Interviewer: The target is an Hfq-related domain-containing protein from Synechococcus, with this sequence: MFDDATGPNGAAFDTTLPSSRLVQQWIRRQRAVVVVLHQGLRLHGRLLWQDSTALALQLRDGQDPVLVQRRSLALIHPVEVSLETAPRVP

The starting design is a 63-residue minibinder: MSREEKIRLIRELMTEAIRIARAKGMSAIEIERLLLYFENNKLSDEEIDDNLAYARRALRKVQ

This is the structural model for those sequences.
């Protein structure tokens, strides 16, 4: 995988992708977000930075950020977005 | 302010914020990653305005 190592510090993702640019906008604007993982776990916090494999999410001021692997994401949205559809019972 | 003037100012503010944060023992990783993202992209006018607002906040925060 010699072509995958060209970006700085593992930043070999396409920074022009609309999804990456939207996430970067949230980082710049210090938006509070909700991260939903495939298992259904919900995390609330602010995004600090992103790279090709992960998002850095600060859950509480004064604590180290949690790295959320992109492969584990089901959904991410700003806190202000309402997901008012009642959850369907599995 | 022209687009080129905004770009120049963003770089100056973020570079200075990084310098001050490091001198104070503060983390600068988010600013550093934003600057790398900025330099590796063709930015829209909206993104440039967002970067300028962030850069001003970052500098205020470290001072």
């Amino acid at each position: 995988m010699f072509d995958d190592a060209t970006g700085p510090n593992g930043a070999a993702f396409d920074t022009t992708l609309p999804s990456s640019r939207l996430v970067q906008q949230w980082i710049r604007r210090q938006r509070a977000v909700v991260v939903v993982l495939h298992q259904g776990l919900r995390l609330h916090g602010r995004l600090l930075w992103q790279d090709s494999t992960a998002l850095a999410l600060q859950l509480r001021d004064g604590q180290d950020p949690v790295l959320v692997q992109r492969r584990s994401l089901a959904l991410i949205h700003p806190v202000e977005v309402s997901l008012e559809t009642a959850p369907r019972v599995p | 302010m022209s687009r080129e003037e905004k770009i120049r100012l963003i770089r100056e503010l973020m570079t200075e914020a990084i310098r001050i944060a490091r001198a104070k023992g503060m983390s600068a990783i988010e600013i550093e990653r934003l600057l790398l993202y900025f330099e590796n992209n063709k930015l829209s006018d909206e993104e440039i305005d967002d970067n300028l607002a962030y850069a001003r906040r970052a500098l205020r925060k470290v001072q």

Where does it sit on the target?

Designer: Its second and third helices meet a target helix carrying Arg21, Gln24, Ile27, Arg28 and Arg29, a strand carrying Leu48, Trp49 and Gln50, and nearby loops. All structures and outcomes here are computed, with no experimental measurement behind them.

Interviewer: Each step mutates the best design so far, the reference. Do R33Q and Y37T together improve binding?

Designer: No, predicted binding declines sharply. On the second helix, binder Arg33 lies against target Trp49, while binder Tyr37 touches target Thr15, Arg21 and Gln24 and hydrogen-bonds to the Thr15 backbone. The variant cannot be placed reliably, so its contacts are unknown.

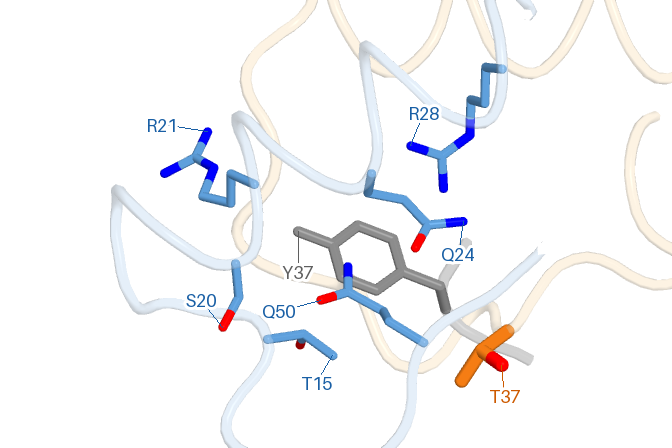
Y37T near target Thr15, Arg21 and Gln24, with the old side chain gray, the new one orange and target residues blue. Here and below, any dashes link polar atoms that lie close in one sampled model; some don't hold up in repeat predictions, and the text doesn't count them.

Interviewer: After Y37T alone, does it bind more or less avidly?

Designer: Far less avidly, the prediction suggests, with no dependable binding position. Threonine probably cannot span the surface the aromatic ring covers, and in this design nothing seems to compensate.

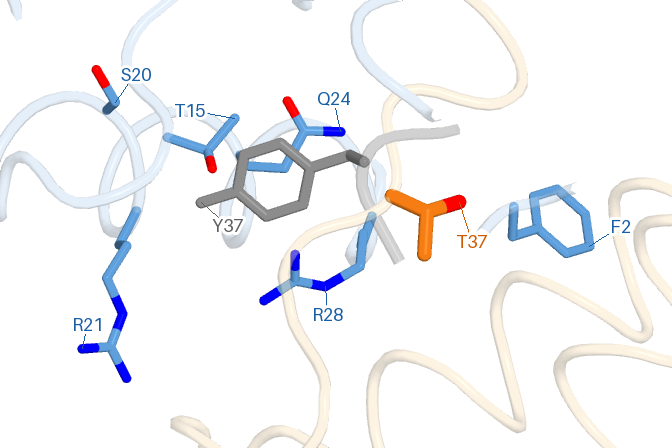
Y37T beside target Thr15, Ser20, Arg21 and Gln24.

Interviewer: What happens with E47Y and N51Q?

Designer: Predicted binding drops steeply. On the third helix, binder Glu47 forms a salt bridge with target Arg21, and binder Asn51 rests on target Arg28. Losing the charge pair may explain why no clear complex emerges, but the mutations are not separated.

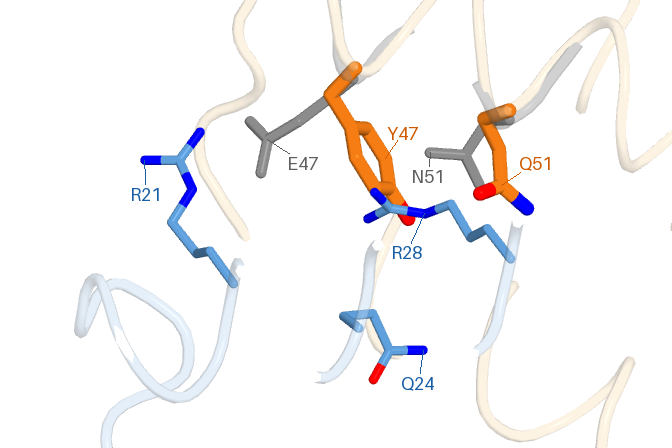
E47Y and N51Q overlaid on the reference pose, near target Arg21, Gln24 and Arg28.

Interviewer: Does L34Q with D50L gain or lose affinity?

Designer: It loses much of its predicted affinity, and its placement is uncertain. Binder Leu34, on the second helix, leans on target Ile27 and Arg28. Binder Asp50, on the third, touches target Arg28 and pairs with Arg29. Leucine plausibly suits those charges poorly, though this step cannot assign blame.

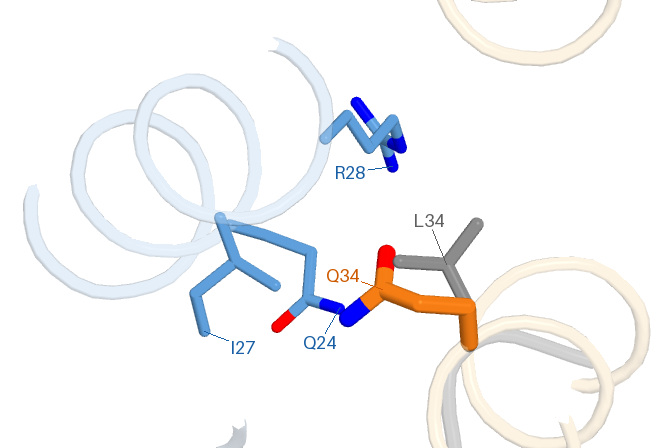
L34Q overlaid on the reference pose, near target Gln24, Ile27 and Arg28.

Interviewer: How does N40D alter the interaction?

Designer: The modelled interaction is greatly diminished, leaving no trustworthy arrangement. Binder Asn40, at the end of the second helix, only grazes target Thr15, so the contacts don't explain a loss this large.

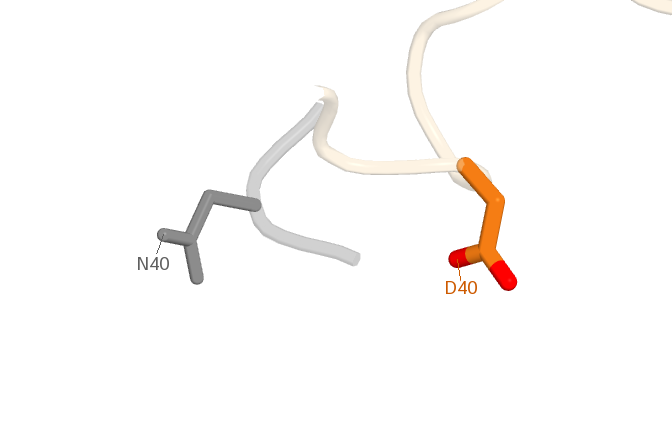
N40D overlaid on the reference pose, with no target residue close enough to draw.

Interviewer: Does L34H with N51Y bind more tightly than the reference?

Designer: No, it is predicted to bind far less tightly, without a clear position. Binder Leu34 and Asn51 both touch target Arg28, so two rings might crowd that arginine.

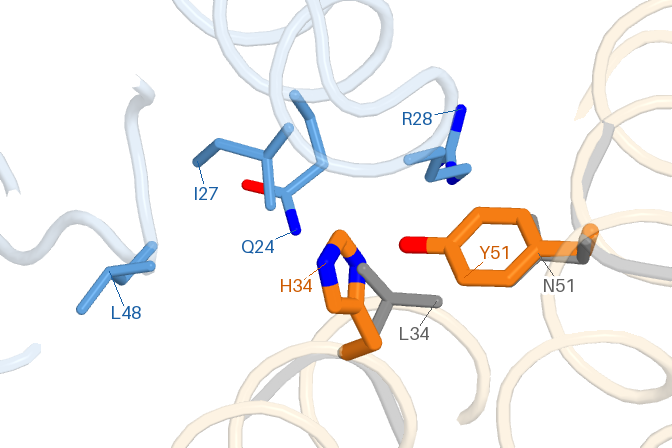
L34H and N51Y overlaid on the reference pose, near target Gln24, Ile27 and Arg28.

Interviewer: Does pairing R33Q with L34Q improve binding?

Designer: Yes, predicted binding improves, and this becomes the reference. Binder position 33 leaves target Trp49 to touch Gln24 and hydrogen-bond to the Gln50 backbone. Binder Gln34 trades target Ile27 for Gln24, hydrogen-bonding to its backbone and to Arg28. Elsewhere, binder Tyr37 gains target Ser20 and Gln50, and binder Leu36 reaches target Thr15, while binder Asn41 and Arg57 lose hydrogen bonds to target Thr15 and Gln30, respectively.

Amides both donate and accept hydrogen bonds, which probably suits this polar patch. Neither mutation earns the credit alone.

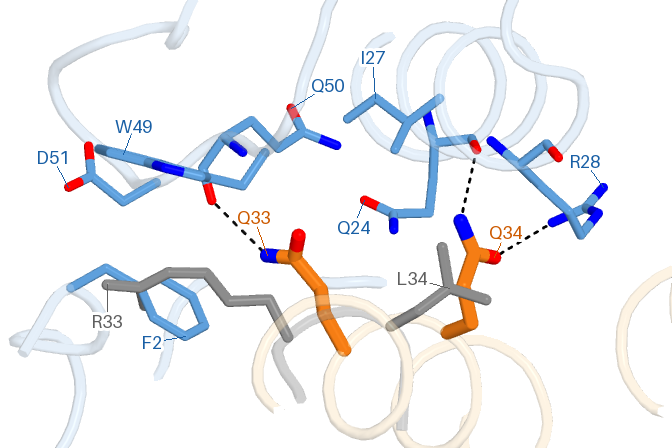
R33Q and L34Q among target Gln24, Ile27, Arg28, Trp49 and Gln50.

Interviewer: After I29V, is binding more or less avid?

Designer: Apparently neither; computed binding looks unchanged. Binder Ile29, on the second helix, has no consistent contact in the reference. Valine meets target Trp49, and binder Tyr37 gains a hydrogen bond to target Ser20, but these bring no clear benefit, so Ile29 stays.

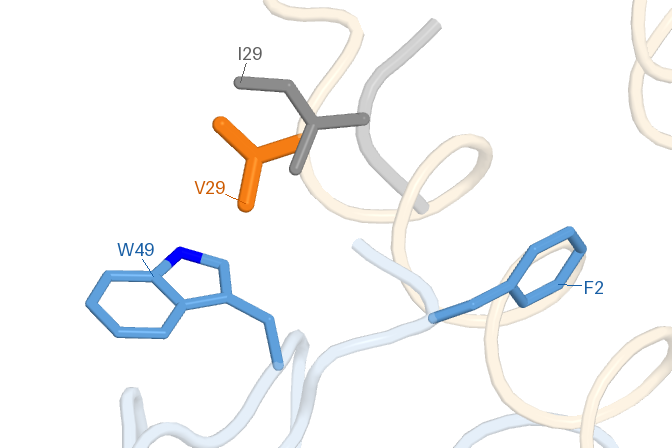
I29V near target Phe2 and Trp49.

Interviewer: What happens with Y37D and E47W?

Designer: Binding is expected to fall a long way, and the complex is poorly defined. The binder gives up both the ring reaching target Thr15, Ser20, Arg21, Gln24 and Gln50 and the acid paired with Arg21. Either loss could matter.

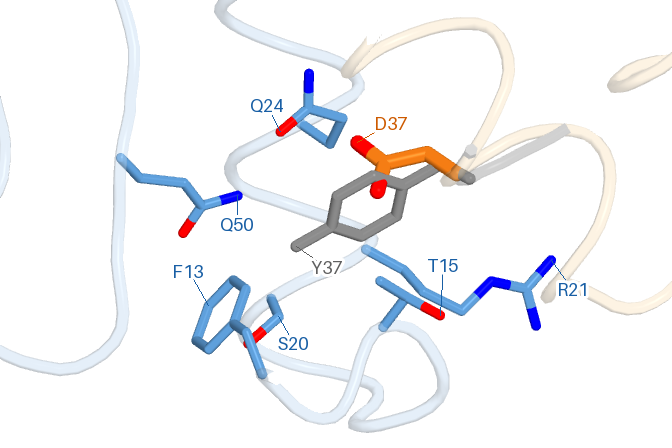
Y37D overlaid on the reference pose, near target Thr15, Arg21, Gln24 and Gln50.

Interviewer: Does I29E with Y37A gain or lose affinity?

Designer: It loses heavily in the prediction, with no reliable fit. Alanine can replace neither the broad contact of binder Tyr37 nor its hydrogen bond to target Gln50. Glutamate adds charge where binder Ile29 has no steady partner, and its share of the loss is unknown.

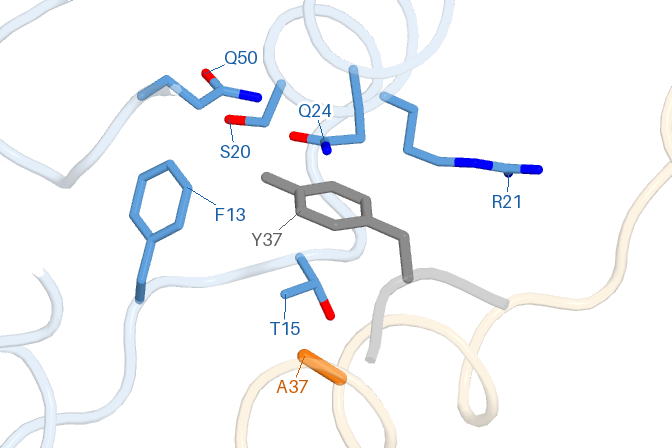
Y37A overlaid on the reference pose, near target Thr15, Ser20, Gln24 and Gln50.

Interviewer: How do Q33N and Y37T alter the interaction?

Designer: The predicted interaction is greatly enhanced, and both carry forward. Binder Asn33 keeps glutamine's hydrogen bond to the target Gln50 backbone, adds one to Gln24 and touches Trp49. Binder Thr37 retains only target Gln24 from tyrosine's wide footprint. Binder Ile29 regains target Trp49, while binder Asn41 loses a hydrogen bond to target Arg21.

Y37T is very costly in the starting design, so its effect appears to depend on its neighbors. Perhaps, with Gln34 present, shortening both side chains lets the helix settle closer.

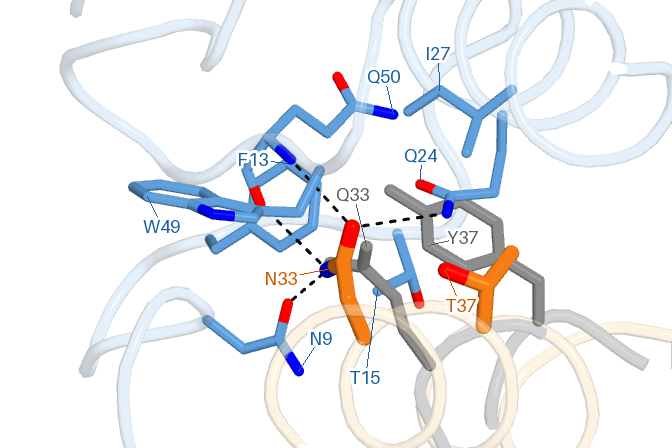
Q33N and Y37T among target Phe13, Thr15, Gln24, Trp49 and Gln50.

Interviewer: Does R57N bind more tightly than this reference?

Designer: No, less tightly, as modelled. Binder Arg57, on the third helix, lies along target Gln30, which the shorter asparagine hardly reaches.

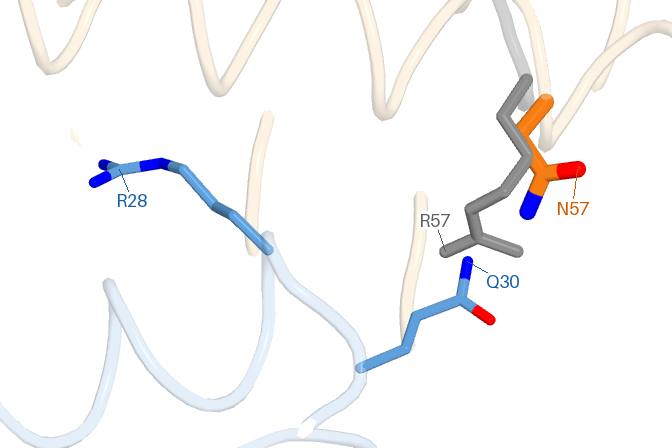
R57N near target Arg28 and Gln30.

Interviewer: Do E47Q and R57A improve binding?

Designer: No, predicted binding declines severely, and no convincing complex forms. Glutamine removes the charge paired with target Arg21, and alanine removes the reach toward target Gln30. Every variant lacking binder Glu47 so far fares badly, but each carries another mutation, so its importance is an inference.

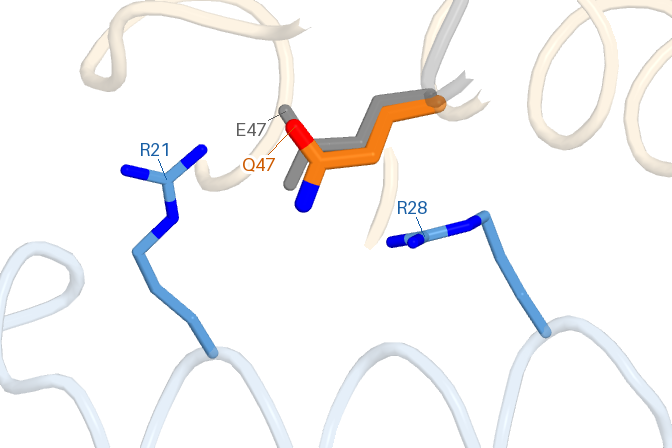
E47Q overlaid on the reference pose, near target Arg21 and Arg28.

Interviewer: After R57K, does it bind more or less avidly?

Designer: Less avidly, by the prediction. Lysine loses target Gln30 and merely brushes Arg28, although binder Asn33 gains a backbone hydrogen bond to target Gln24. Positive charge alone seems insufficient; arginine's length and flat tip probably matter.

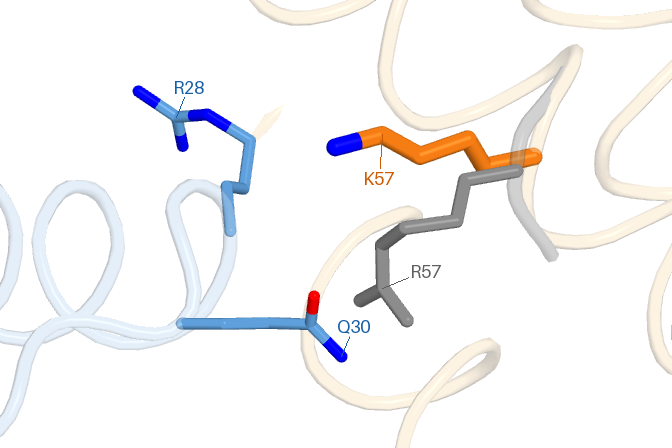
R57K near target Arg28 and Gln30.

Interviewer: What happens with Q34R?

Designer: Computed binding plunges, and the binder's position becomes unclear. Binder Gln34 nestles against target Gln24 and Arg28, hydrogen-bonding to the latter. A longer, positive side chain probably crowds and repels that arginine.

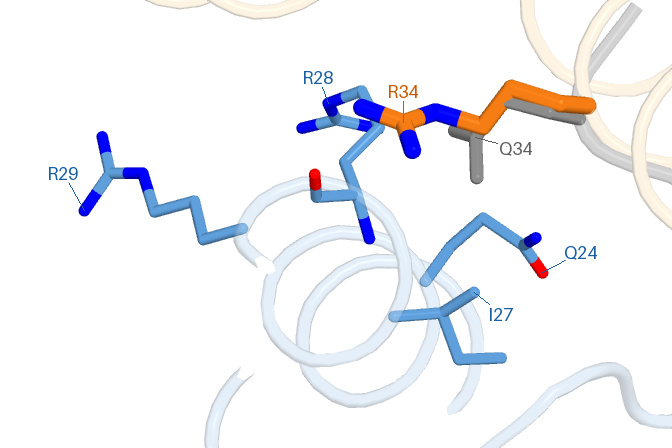
Q34R overlaid on the reference pose, near target Gln24, Ile27, Arg28 and Arg29.

Interviewer: Does E30A gain or lose affinity?

Designer: It gains predicted affinity and is kept. Binder Glu30, on the second helix, presses against target Leu48, whereas alanine only skims Leu48 and Trp49. Binder Asn33 picks up target Phe13 while losing Trp49 and its hydrogen bond to Gln24, and binder Leu36 shifts from target Thr15 to Ala11. Removing a charge beside a hydrophobic surface may help, though the contacts alone don't settle it.

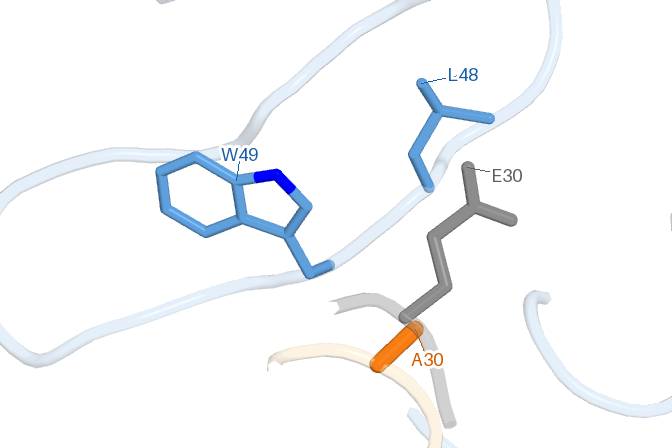
E30A beside target Leu48 and Trp49.

Interviewer: Which design is best overall?

Designer: The one carrying E30A, R33N, L34Q and Y37T, which has a confidently modelled interface and far better predicted binding than the start: MSREEKIRLIRELMTEAIRIARAKGMSAIAIENQLLTFENNKLSDEEIDDNLAYARRALRKVQ

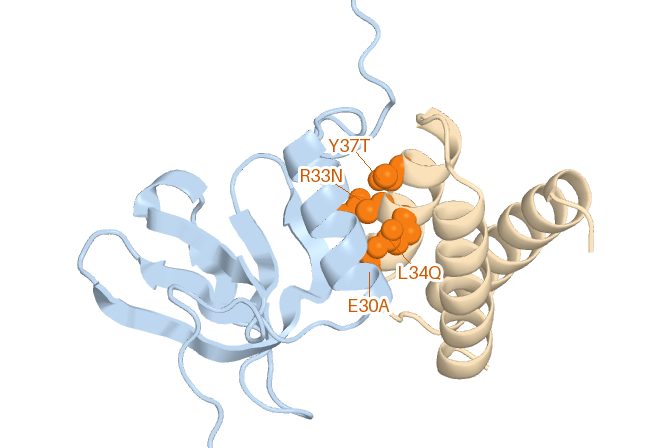
The whole final complex, with the target pale blue, the binder pale orange and side chains that differ from the start as orange spheres.

Interviewer: What does this target want from a binder?

Designer: On the second helix, the predictions favor a set of neutral polar side chains: Asn33 bonding to the target Gln50 backbone, Gln34 bonding to target Gln24 and Arg28, and, in their company, Thr37 against target Gln24. They favor small, uncharged Ala30 near target Leu48, and accept isoleucine or valine at 29 beside target Trp49.

On the third helix, they favor keeping acids opposite the arginines: Glu46 with target Arg29, Glu47 with target Arg21, and Asp50 with target Arg28 and Arg29. Binder Asn51 and Tyr54 rest on target Arg28, and binder Arg57 hydrogen-bonds to its backbone.

In the binder, they disfavor arginine at 34, aspartate at 40, shorter side chains at 57, and shrinking Tyr37 without suitable neighbors at 33 and 34.